Side chains at a nanobody's interface with a DUF3293 protein

The target is a DUF3293 domain-containing protein from an Acidimicrobiaceae bacterium: MREITEELWEEYLTARLDVLLPQGDRVELRDCGTEYFGARSAVVLTAWNPMGEEVDLEENERKNAELAMDLAALSVDFLPCIGSSADTSYREAGFIAFDLDEELAIGLLRKYRQLGYYFALGRTIECRLSDSDEKREVKEISTR

The starting binder is a 112-residue nanobody: EVQLVESGGGLVQAGGSLRLSCVASGITLSNYVMAWYRQPPGNERDWVATIFDDTTSEADSVKGRFTVSRDNAKNTLYLQMNSLEPEDTATYYCWDFFRDIWGQGTLVTVSS

Backbone model:
């Protein structure tokens, strides 16, 4: 039986989302919002560890390379994005894709068997599940 | 021990070329994002070039002169630097974005 526990939600809701800019600097998504990138909306997604089950690093890198090719084929702008736990003990490599249609995003998440993703609109970020309507707003550090 | 080690720096005359290497040890060189940075004497660290899978990008100041590449069989990232200018004088660092680790750097000095 699959359950999204409150502990897992807390990990998702407190995660850092570091975006690598084309000029080599990094920004945390909660600090800037989607307009910083010239976009209305953004989706943060990954092919890392399908179904939350750890696989080796080489397989994760291969799956992410496939996801990058899929994003390029959709002709959307995207950048590397790392999701990490609040204490930085866990990291997943992934991407932020700008103005990506939500139906296309869900299709990719199903292809790569991912449980959830982040949706950003302006400075509001939600963690959303791929197979249900369940979603929660990402907390600011002061509201923990 | 996990580390990135740069080599290939040295003294070169303006107009010359150098090839820098960054060898990963204790880890497999990342196919995600690797980059080269440089720190000119007395200045802050500047981005030079990035490689992500098969896609590369370069800072405007080095575009057309510097090329980043990767050889996975040798676990090595390269920076080919051509038509060097005195302004290219700096310590050059490689960087793994996912692991957030830096090499110790290799010094390039371009004399006029």

The site centers on target strands that offer a nonpolar surface, including Leu20, Phe78, Pro80, Ile82, Ala93 and Phe95. Around it lie a loop bearing Pro22, the positively charged Arg26 and Arg91, and a helix carrying Glu61. The nanobody meets the nonpolar surface with Tyr32 and Val33 from its first binding loop, CDR1, Phe52 from CDR2, and Trp95, Phe97 and Phe98 from CDR3. Numbering runs sequentially along each chain, without an antibody scheme.

All structures and binding changes here are computed predictions, not measurements. Each trial modifies the best design so far, called the reference, and is judged against it.

Trial 1 makes the replacement Tyr32Ala in CDR1, and the variant's predicted affinity sinks far below the reference. The tyrosine rests against the target's Pro80, Ile82, Ala93, Gly94 and Phe95 and hydrogen bonds to the backbone of Cys81 and Gly94. Alanine has neither the ring nor the hydroxyl, which probably explains why this variant cannot be placed reliably on the target.

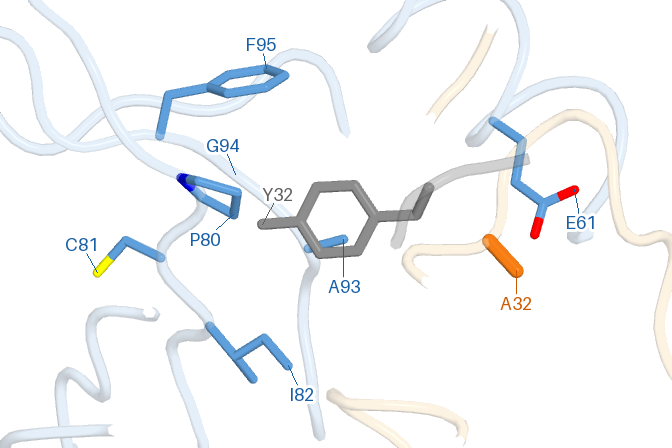
Tyr32Ala laid onto the reference pose near target Pro80, Cys81 and Gly94, with the old side chain gray, the new one orange and target residues blue. Here and below, any dashes link polar atoms that lie close in one sampled model; some don't hold up in repeat predictions, and the text doesn't count them.

Trial 2 pairs Arg99Lys with Asp100Ser in CDR3, and modelled binding to the target is much lower. In the reference, Arg99 forms a salt bridge with target Glu61, and Asp100 with target Arg26. Lysine keeps its charge while serine has none, making position 100 the likelier culprit, but the replacements come together and the variant's pose is uncertain.

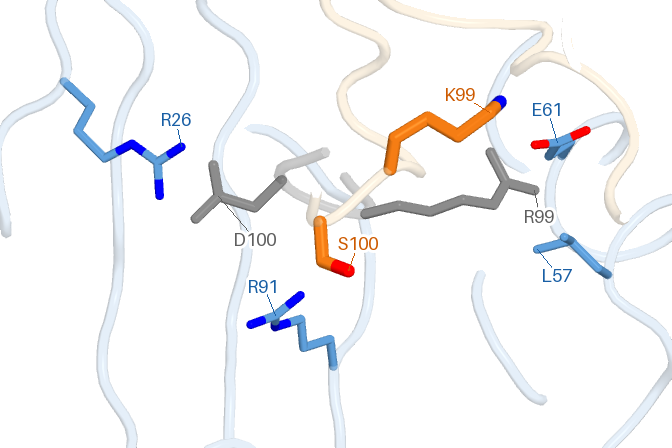
Asp100Ser and Arg99Lys laid onto the reference pose near target Arg26 and Glu61.

Trial 3 tests Phe98His in CDR3, and the takeaway is that predicted binding deteriorates sharply. Phe98 nestles among the target's Trp48, Ile82, Arg91, Glu92 and Ala93, with its backbone hydrogen bonded to Arg91. Histidine is smaller and more polar, presumably a poor match for this largely greasy spot, and no dependable pose emerges.

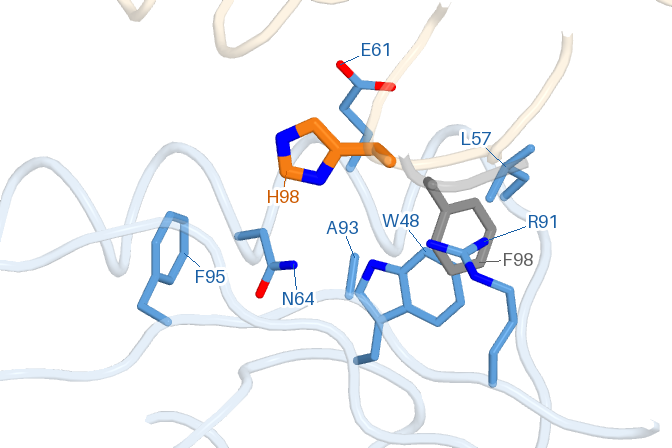
Phe98His with target Trp48, Arg91, Ala93 and Phe95.

Given Asn31Arg in CDR1, trial 4, the model expects improved binding. Both side chains only graze target Glu61. Nearby, binder Ser30 gains a hydrogen bond to that glutamate, while binder Phe97 loses its packing against target Arg26. These shifts do not clearly explain the gain. Arg31 is carried forward in the new reference.

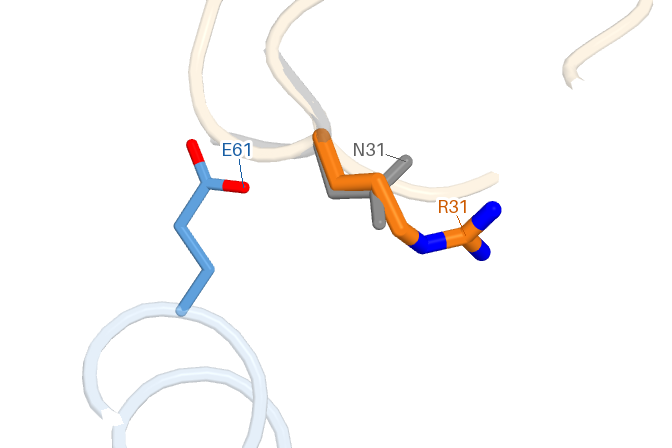
Asn31Arg beside target Glu61.

Trial 5 combines Arg31Asn with Arg99Trp, and the computed verdict is a loss. Position 31 still just brushes target Glu61. Arg99, which in this reference only skims target Leu57, gives way to a tryptophan whose backbone hydrogen bonds to target Arg91. Binder Ser30 gains packing against target Glu61, and framework Trp47 leaves target Pro22. Undoing the previous gain may be enough to explain the result.

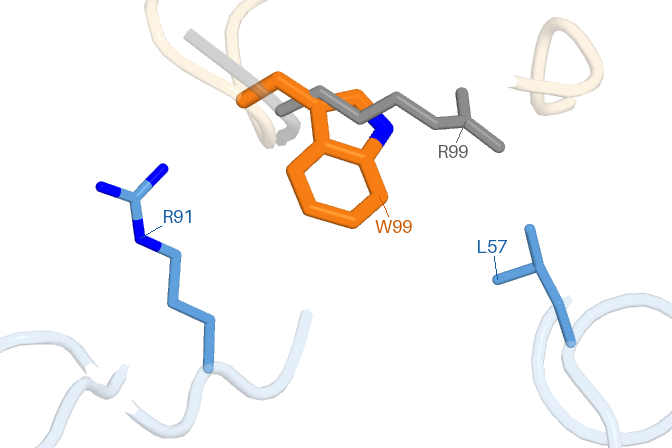
Arg99Trp with target Leu57 and Arg91.

In trial 6, Phe52Asn in CDR2 is predicted to disfavor complex formation. In the current reference the phenylalanine lies against the target's Ala68 and Phe95, whereas asparagine hardly reaches Phe95. A short polar amide seems a poor substitute for a ring covering nonpolar surface.

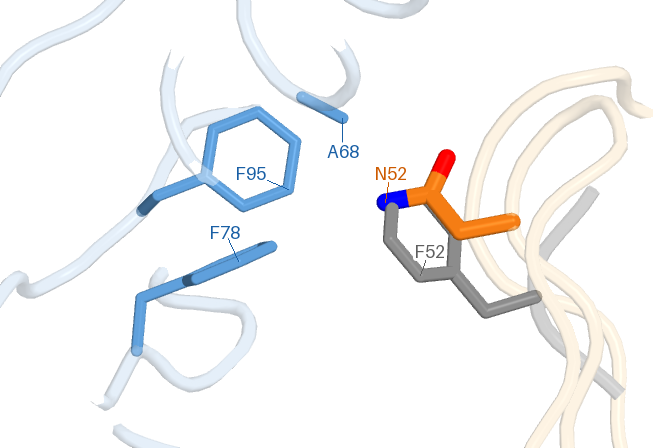
Phe52Asn with target Ala68, Phe78 and Phe95.

Trial 7 tries Phe98Ile, and the variant's expected affinity falls far below the reference. No trustworthy pose replaces the one in which Phe98 sits against target Trp48, Ile82 and Ala93. Isoleucine is hydrophobic but branched, so greasiness alone appears insufficient here. The reach and flat shape of the ring probably matter too.

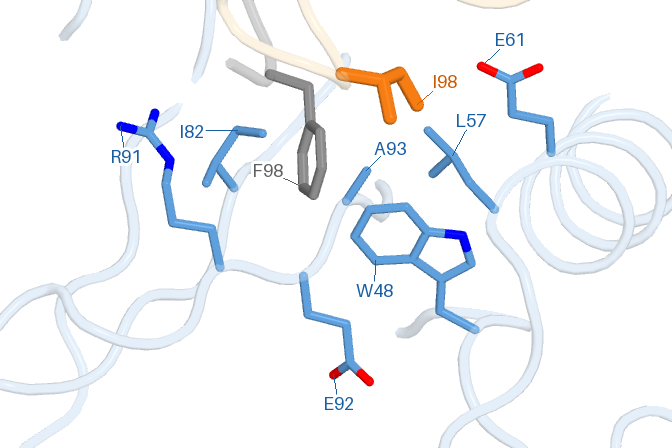
Phe98Ile with target Trp48, Ile82, Arg91 and Ala93.

For Tyr32Ile with Arg99Tyr, trial 8, predicted binding is much lower. Arg99 has only a glancing contact with target Leu57 to give up, while Tyr32 has its packing across the strands and its hydrogen bonds to target Cys81 and Gly94. That points toward position 32, although the pair is not separated and the new contacts cannot be reliably assigned.

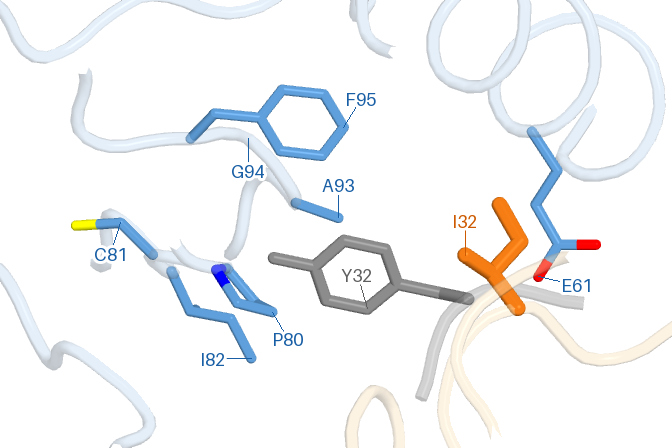
Tyr32Ile laid onto the reference pose near target Pro80, Cys81, Ile82 and Gly94.

Trial 9 brings together Tyr32Ala in CDR1 with Asp53Phe and Ser57Tyr in CDR2. The upshot is that modelled binding improves. Ala32 gives up the tyrosine's contacts and makes no lasting ones. However, Phe53 reaches target Ala68, where aspartate had no stable partner, and Tyr57 lies against target Pro22, which serine only brushed. Binder Arg31 also engages the target helix, forming a salt bridge with Glu58 and leaning on Glu61 and Arg62.

Some contacts go: binder Ser30 with target Glu61, Val33 with target Leu20, and Phe52 with target Ala68. The new rings and the grip on the helix plausibly compensate for a replacement that was very costly alone, though no single change can take the credit. All three enter the reference.

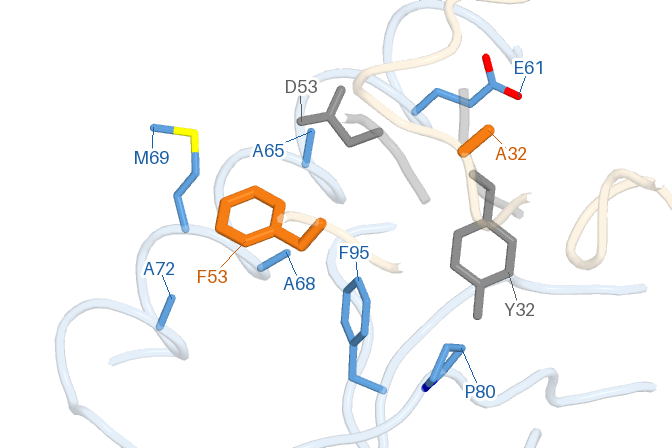
Tyr32Ala and Asp53Phe with target Ala65, Ala68, Pro80 and Phe95.

With Thr56Lys in CDR2 and Arg99Lys in CDR3, trial 10, the model expects stronger binding. Position 56 has no persistent target contact before or after. Lys99 keeps the salt bridge that arginine makes to target Glu61 in this reference, but drops the packing against target Leu57. Binder Tyr57 gains target Leu79, and binder Phe52 loses target Phe95. The contacts offer no clear cause, and both lysines are carried forward.

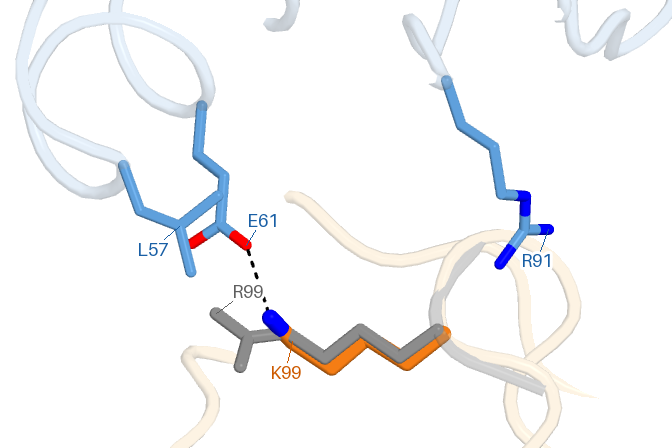
Arg99Lys with target Leu57, Glu61 and Arg91.

Trial 11 makes Tyr57Thr and Phe98Leu, and the predicted verdict is a large loss. Thr57 trades packing against target Pro22 and Leu79 for a hydrogen bond to the Pro22 backbone. Leu98 keeps the target's Ile82, Ala93 and Arg91 and picks up Trp48, but loses Pro80 and Phe95. The salt bridge from binder Lys99 also disappears. Removing either ring could be responsible, and the new hydrogen bond apparently cannot compensate.

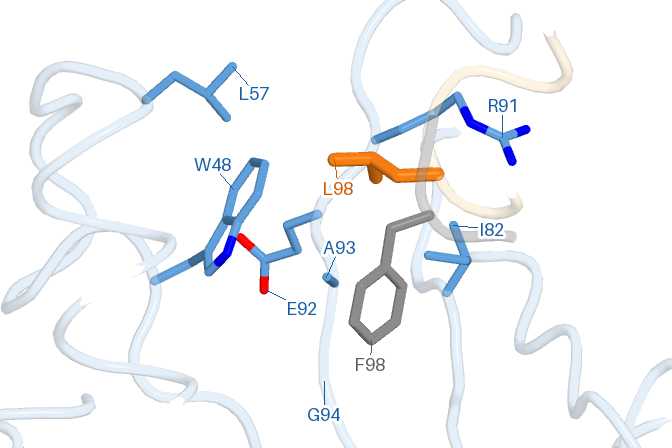
Phe98Leu with target Trp48, Ile82, Arg91 and Ala93.

In trial 12, Phe97Lys in CDR3 is expected to strongly disfavor complex formation. Phe97 covers the target's Leu20, Arg26, Pro80, Cys81 and Ile82. Lysine would bring a positive charge onto mostly nonpolar surface beside an arginine, a likely reason that the variant finds no convincing pose.

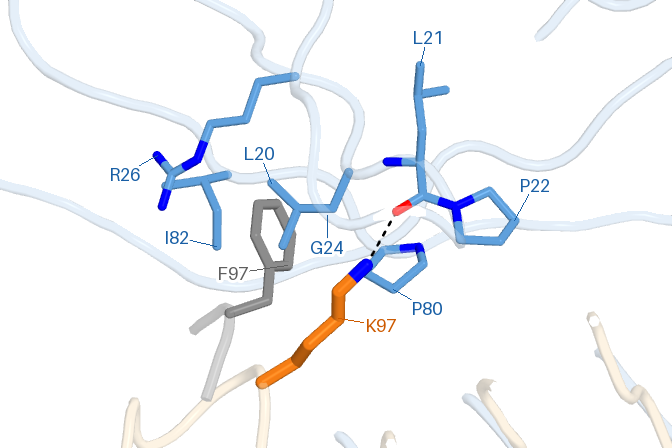
Phe97Lys with target Leu20, Arg26, Pro80 and Ile82.

Trial 13 joins Thr28Ile in CDR1 to Phe52Ile, and computed affinity drops far below the reference. Neither residue at position 28 holds onto the target. Phe52 now spans target Phe78, Leu79 and Pro80, of which isoleucine retains only Pro80. Binder Phe53 also loses target Ala65, and Tyr57 loses target Leu79, suggesting that the ring at 52 helps seat the rest of CDR2.

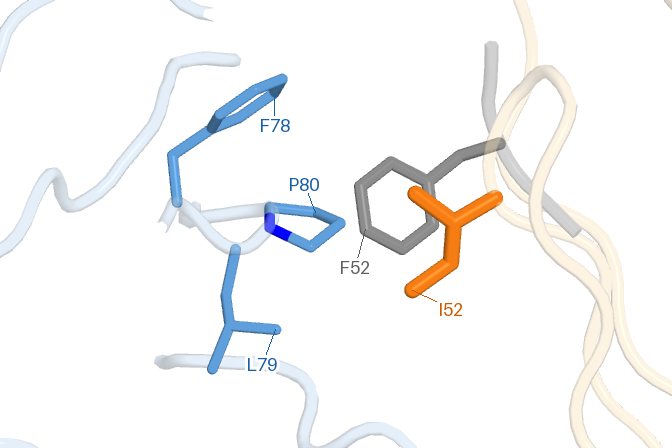
Phe52Ile with target Phe78, Leu79 and Pro80.

For Tyr57Ala with Asp100Asn, trial 14, modelled binding is far lower. Alanine loses target Leu79 and scarcely reaches Pro22, and binder Phe52 slips off Leu79 too. Asparagine resembles aspartate in shape but lacks its charge, so the salt bridge to target Arg26 fades to a faint touch. Both the lost packing and the lost charge pair may contribute.

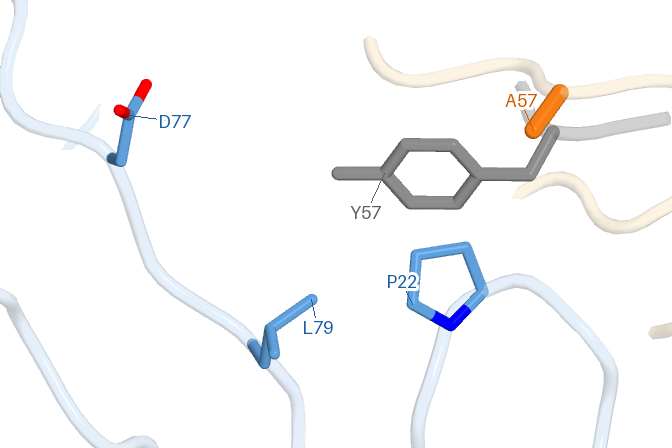
Tyr57Ala with target Pro22, Asp77 and Leu79.

Trial 15 combines Val33Ile, Phe52Tyr and Lys99Arg, and the takeaway is a steep decline in predicted binding. Ile33 still meets target Pro80, and Arg99 still pairs with target Glu61. Tyr52 keeps target Pro80 but loses Phe78 and Leu79. Binder Phe98 gains packing, while Tyr57, Trp95 and Phe97 each lose some. The added hydroxyl at 52 or the extra bulk at 33 may disturb a close fit.

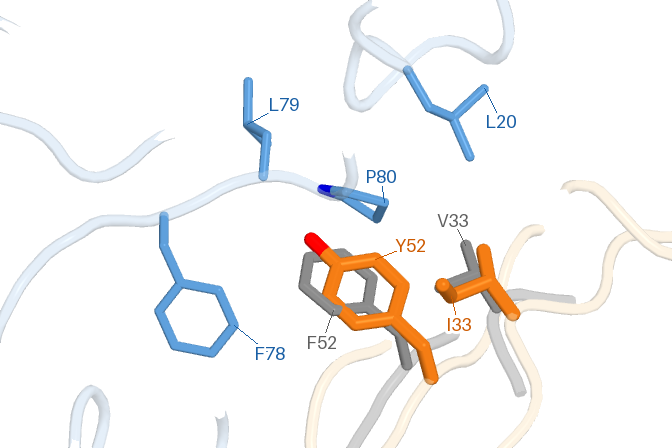
Phe52Tyr and Val33Ile with target Leu20, Phe78, Leu79 and Pro80.

Given Phe52Leu, Tyr57Ile and Lys99His in trial 16, the model expects greatly diminished binding. Leu52 holds only target Pro80 and Ile57 only target Pro22, so the rings' contacts with target Phe78 and Leu79 are gone. His99 touches target Leu57 and exchanges the Glu61 salt bridge for a hydrogen bond. Shorter reach and weaker charge pairing are both plausible costs.

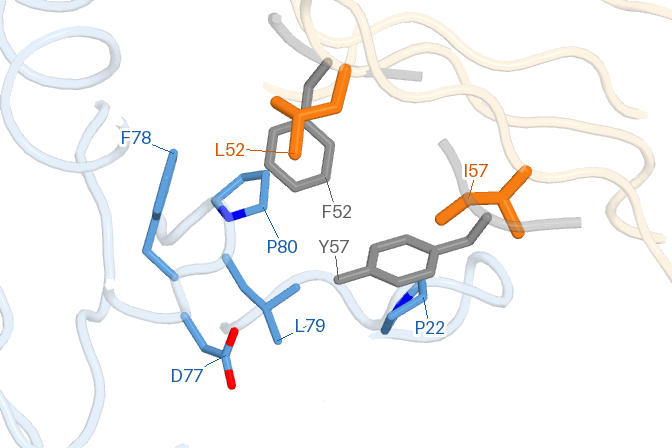
Phe52Leu and Tyr57Ile with target Pro22, Phe78, Leu79 and Pro80.

Trial 17 tests Phe52Trp, Tyr57Ile and Lys99Asp, and the modelled verdict is a heavy loss. Tryptophan keeps the phenylalanine's partners and adds target Phe95, while Ile57 again misses target Leu79. Asp99 reverses the charge and moves its salt bridge from target Glu61 to Arg91. Binder Phe98 shifts as well, leaving target Pro80 and Phe95 for Trp48 and Arg91. These changes may outweigh the extra packing, but tryptophan's own effect remains unknown.

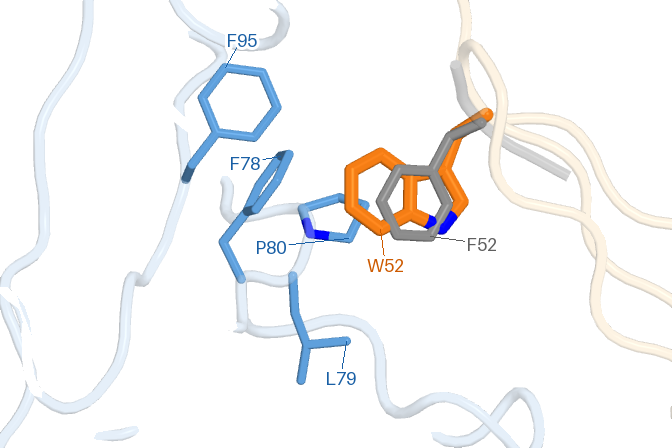
Phe52Trp with target Phe78, Leu79, Pro80 and Phe95.

In trial 18, Arg31Ile, Phe52Ile and Tyr57Arg together are predicted to strongly disfavor the complex. Ile31 stays against target Glu61 and Ala65 but loses the Glu58 salt bridge, though it also removes a positive charge from beside target Arg62. Ile52 keeps only target Pro80, and Arg57 merely skims target Pro22. Binder Phe53 loses target Phe95, and Phe98 its hydrogen bond to target Arg91, so the damage looks widely spread.

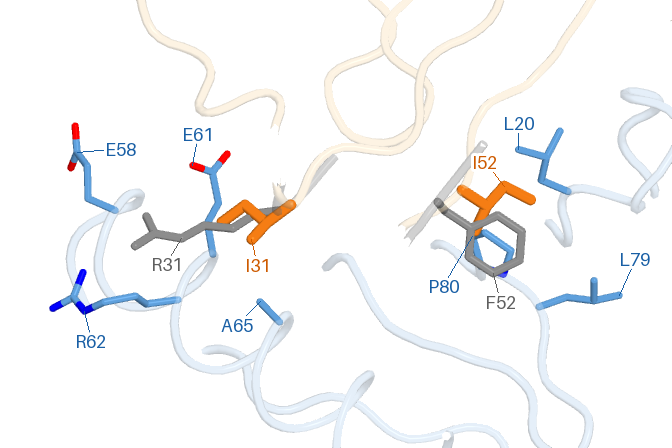
Arg31Ile and Phe52Ile with target Glu58, Glu61, Arg62, Leu79 and Pro80.

The best design overall comes from trial 10 and is predicted to bind far better than the start. It carries Asn31Arg, Tyr32Ala, Asp53Phe, Thr56Lys, Ser57Tyr and Arg99Lys: EVQLVESGGGLVQAGGSLRLSCVASGITLSRAVMAWYRQPPGNERDWVATIFFDTKYEADSVKGRFTVSRDNAKNTLYLQMNSLEPEDTATYYCWDFFKDIWGQGTLVTVSS

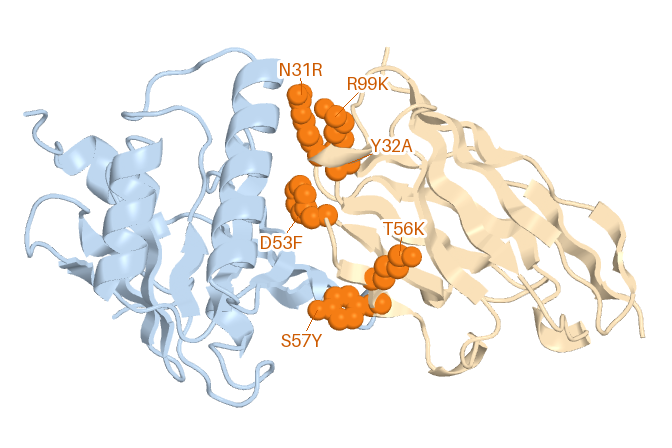
The whole final complex, with the target pale blue, the binder pale orange and side chains that differ from the start as orange spheres.

The predictions favor a binder that covers this target's nonpolar strands with aromatic rings. The clearest evidence is for phenylalanine at binder positions 52, 97 and 98, where every single replacement tried lowers expected binding. Phe52 covers target Phe78 through Pro80, Phe97 spans target Leu20 and Ile82, and Phe98 sits over target Ala93 and Phe95. Binder Phe53 against the helix and Tyr57 against target Pro22 and Leu79 extend that coverage, though their support comes from combined replacements. Tyr32 appears dispensable only with those rings present. Binder Val33, Tyr37, Trp47 and Trp95 complete the surface but are not tested individually.

Around this core, the favored design pairs charges: binder Arg31 with target Glu58, Lys99 with target Glu61, and Asp100 with target Arg26. The separate worth of each salt bridge is less certain. The predictions argue against putting polar or charged groups in place of the core phenylalanines, exchanging those rings for branched aliphatic side chains, and giving up a well-packed ring without new contacts to make up for it.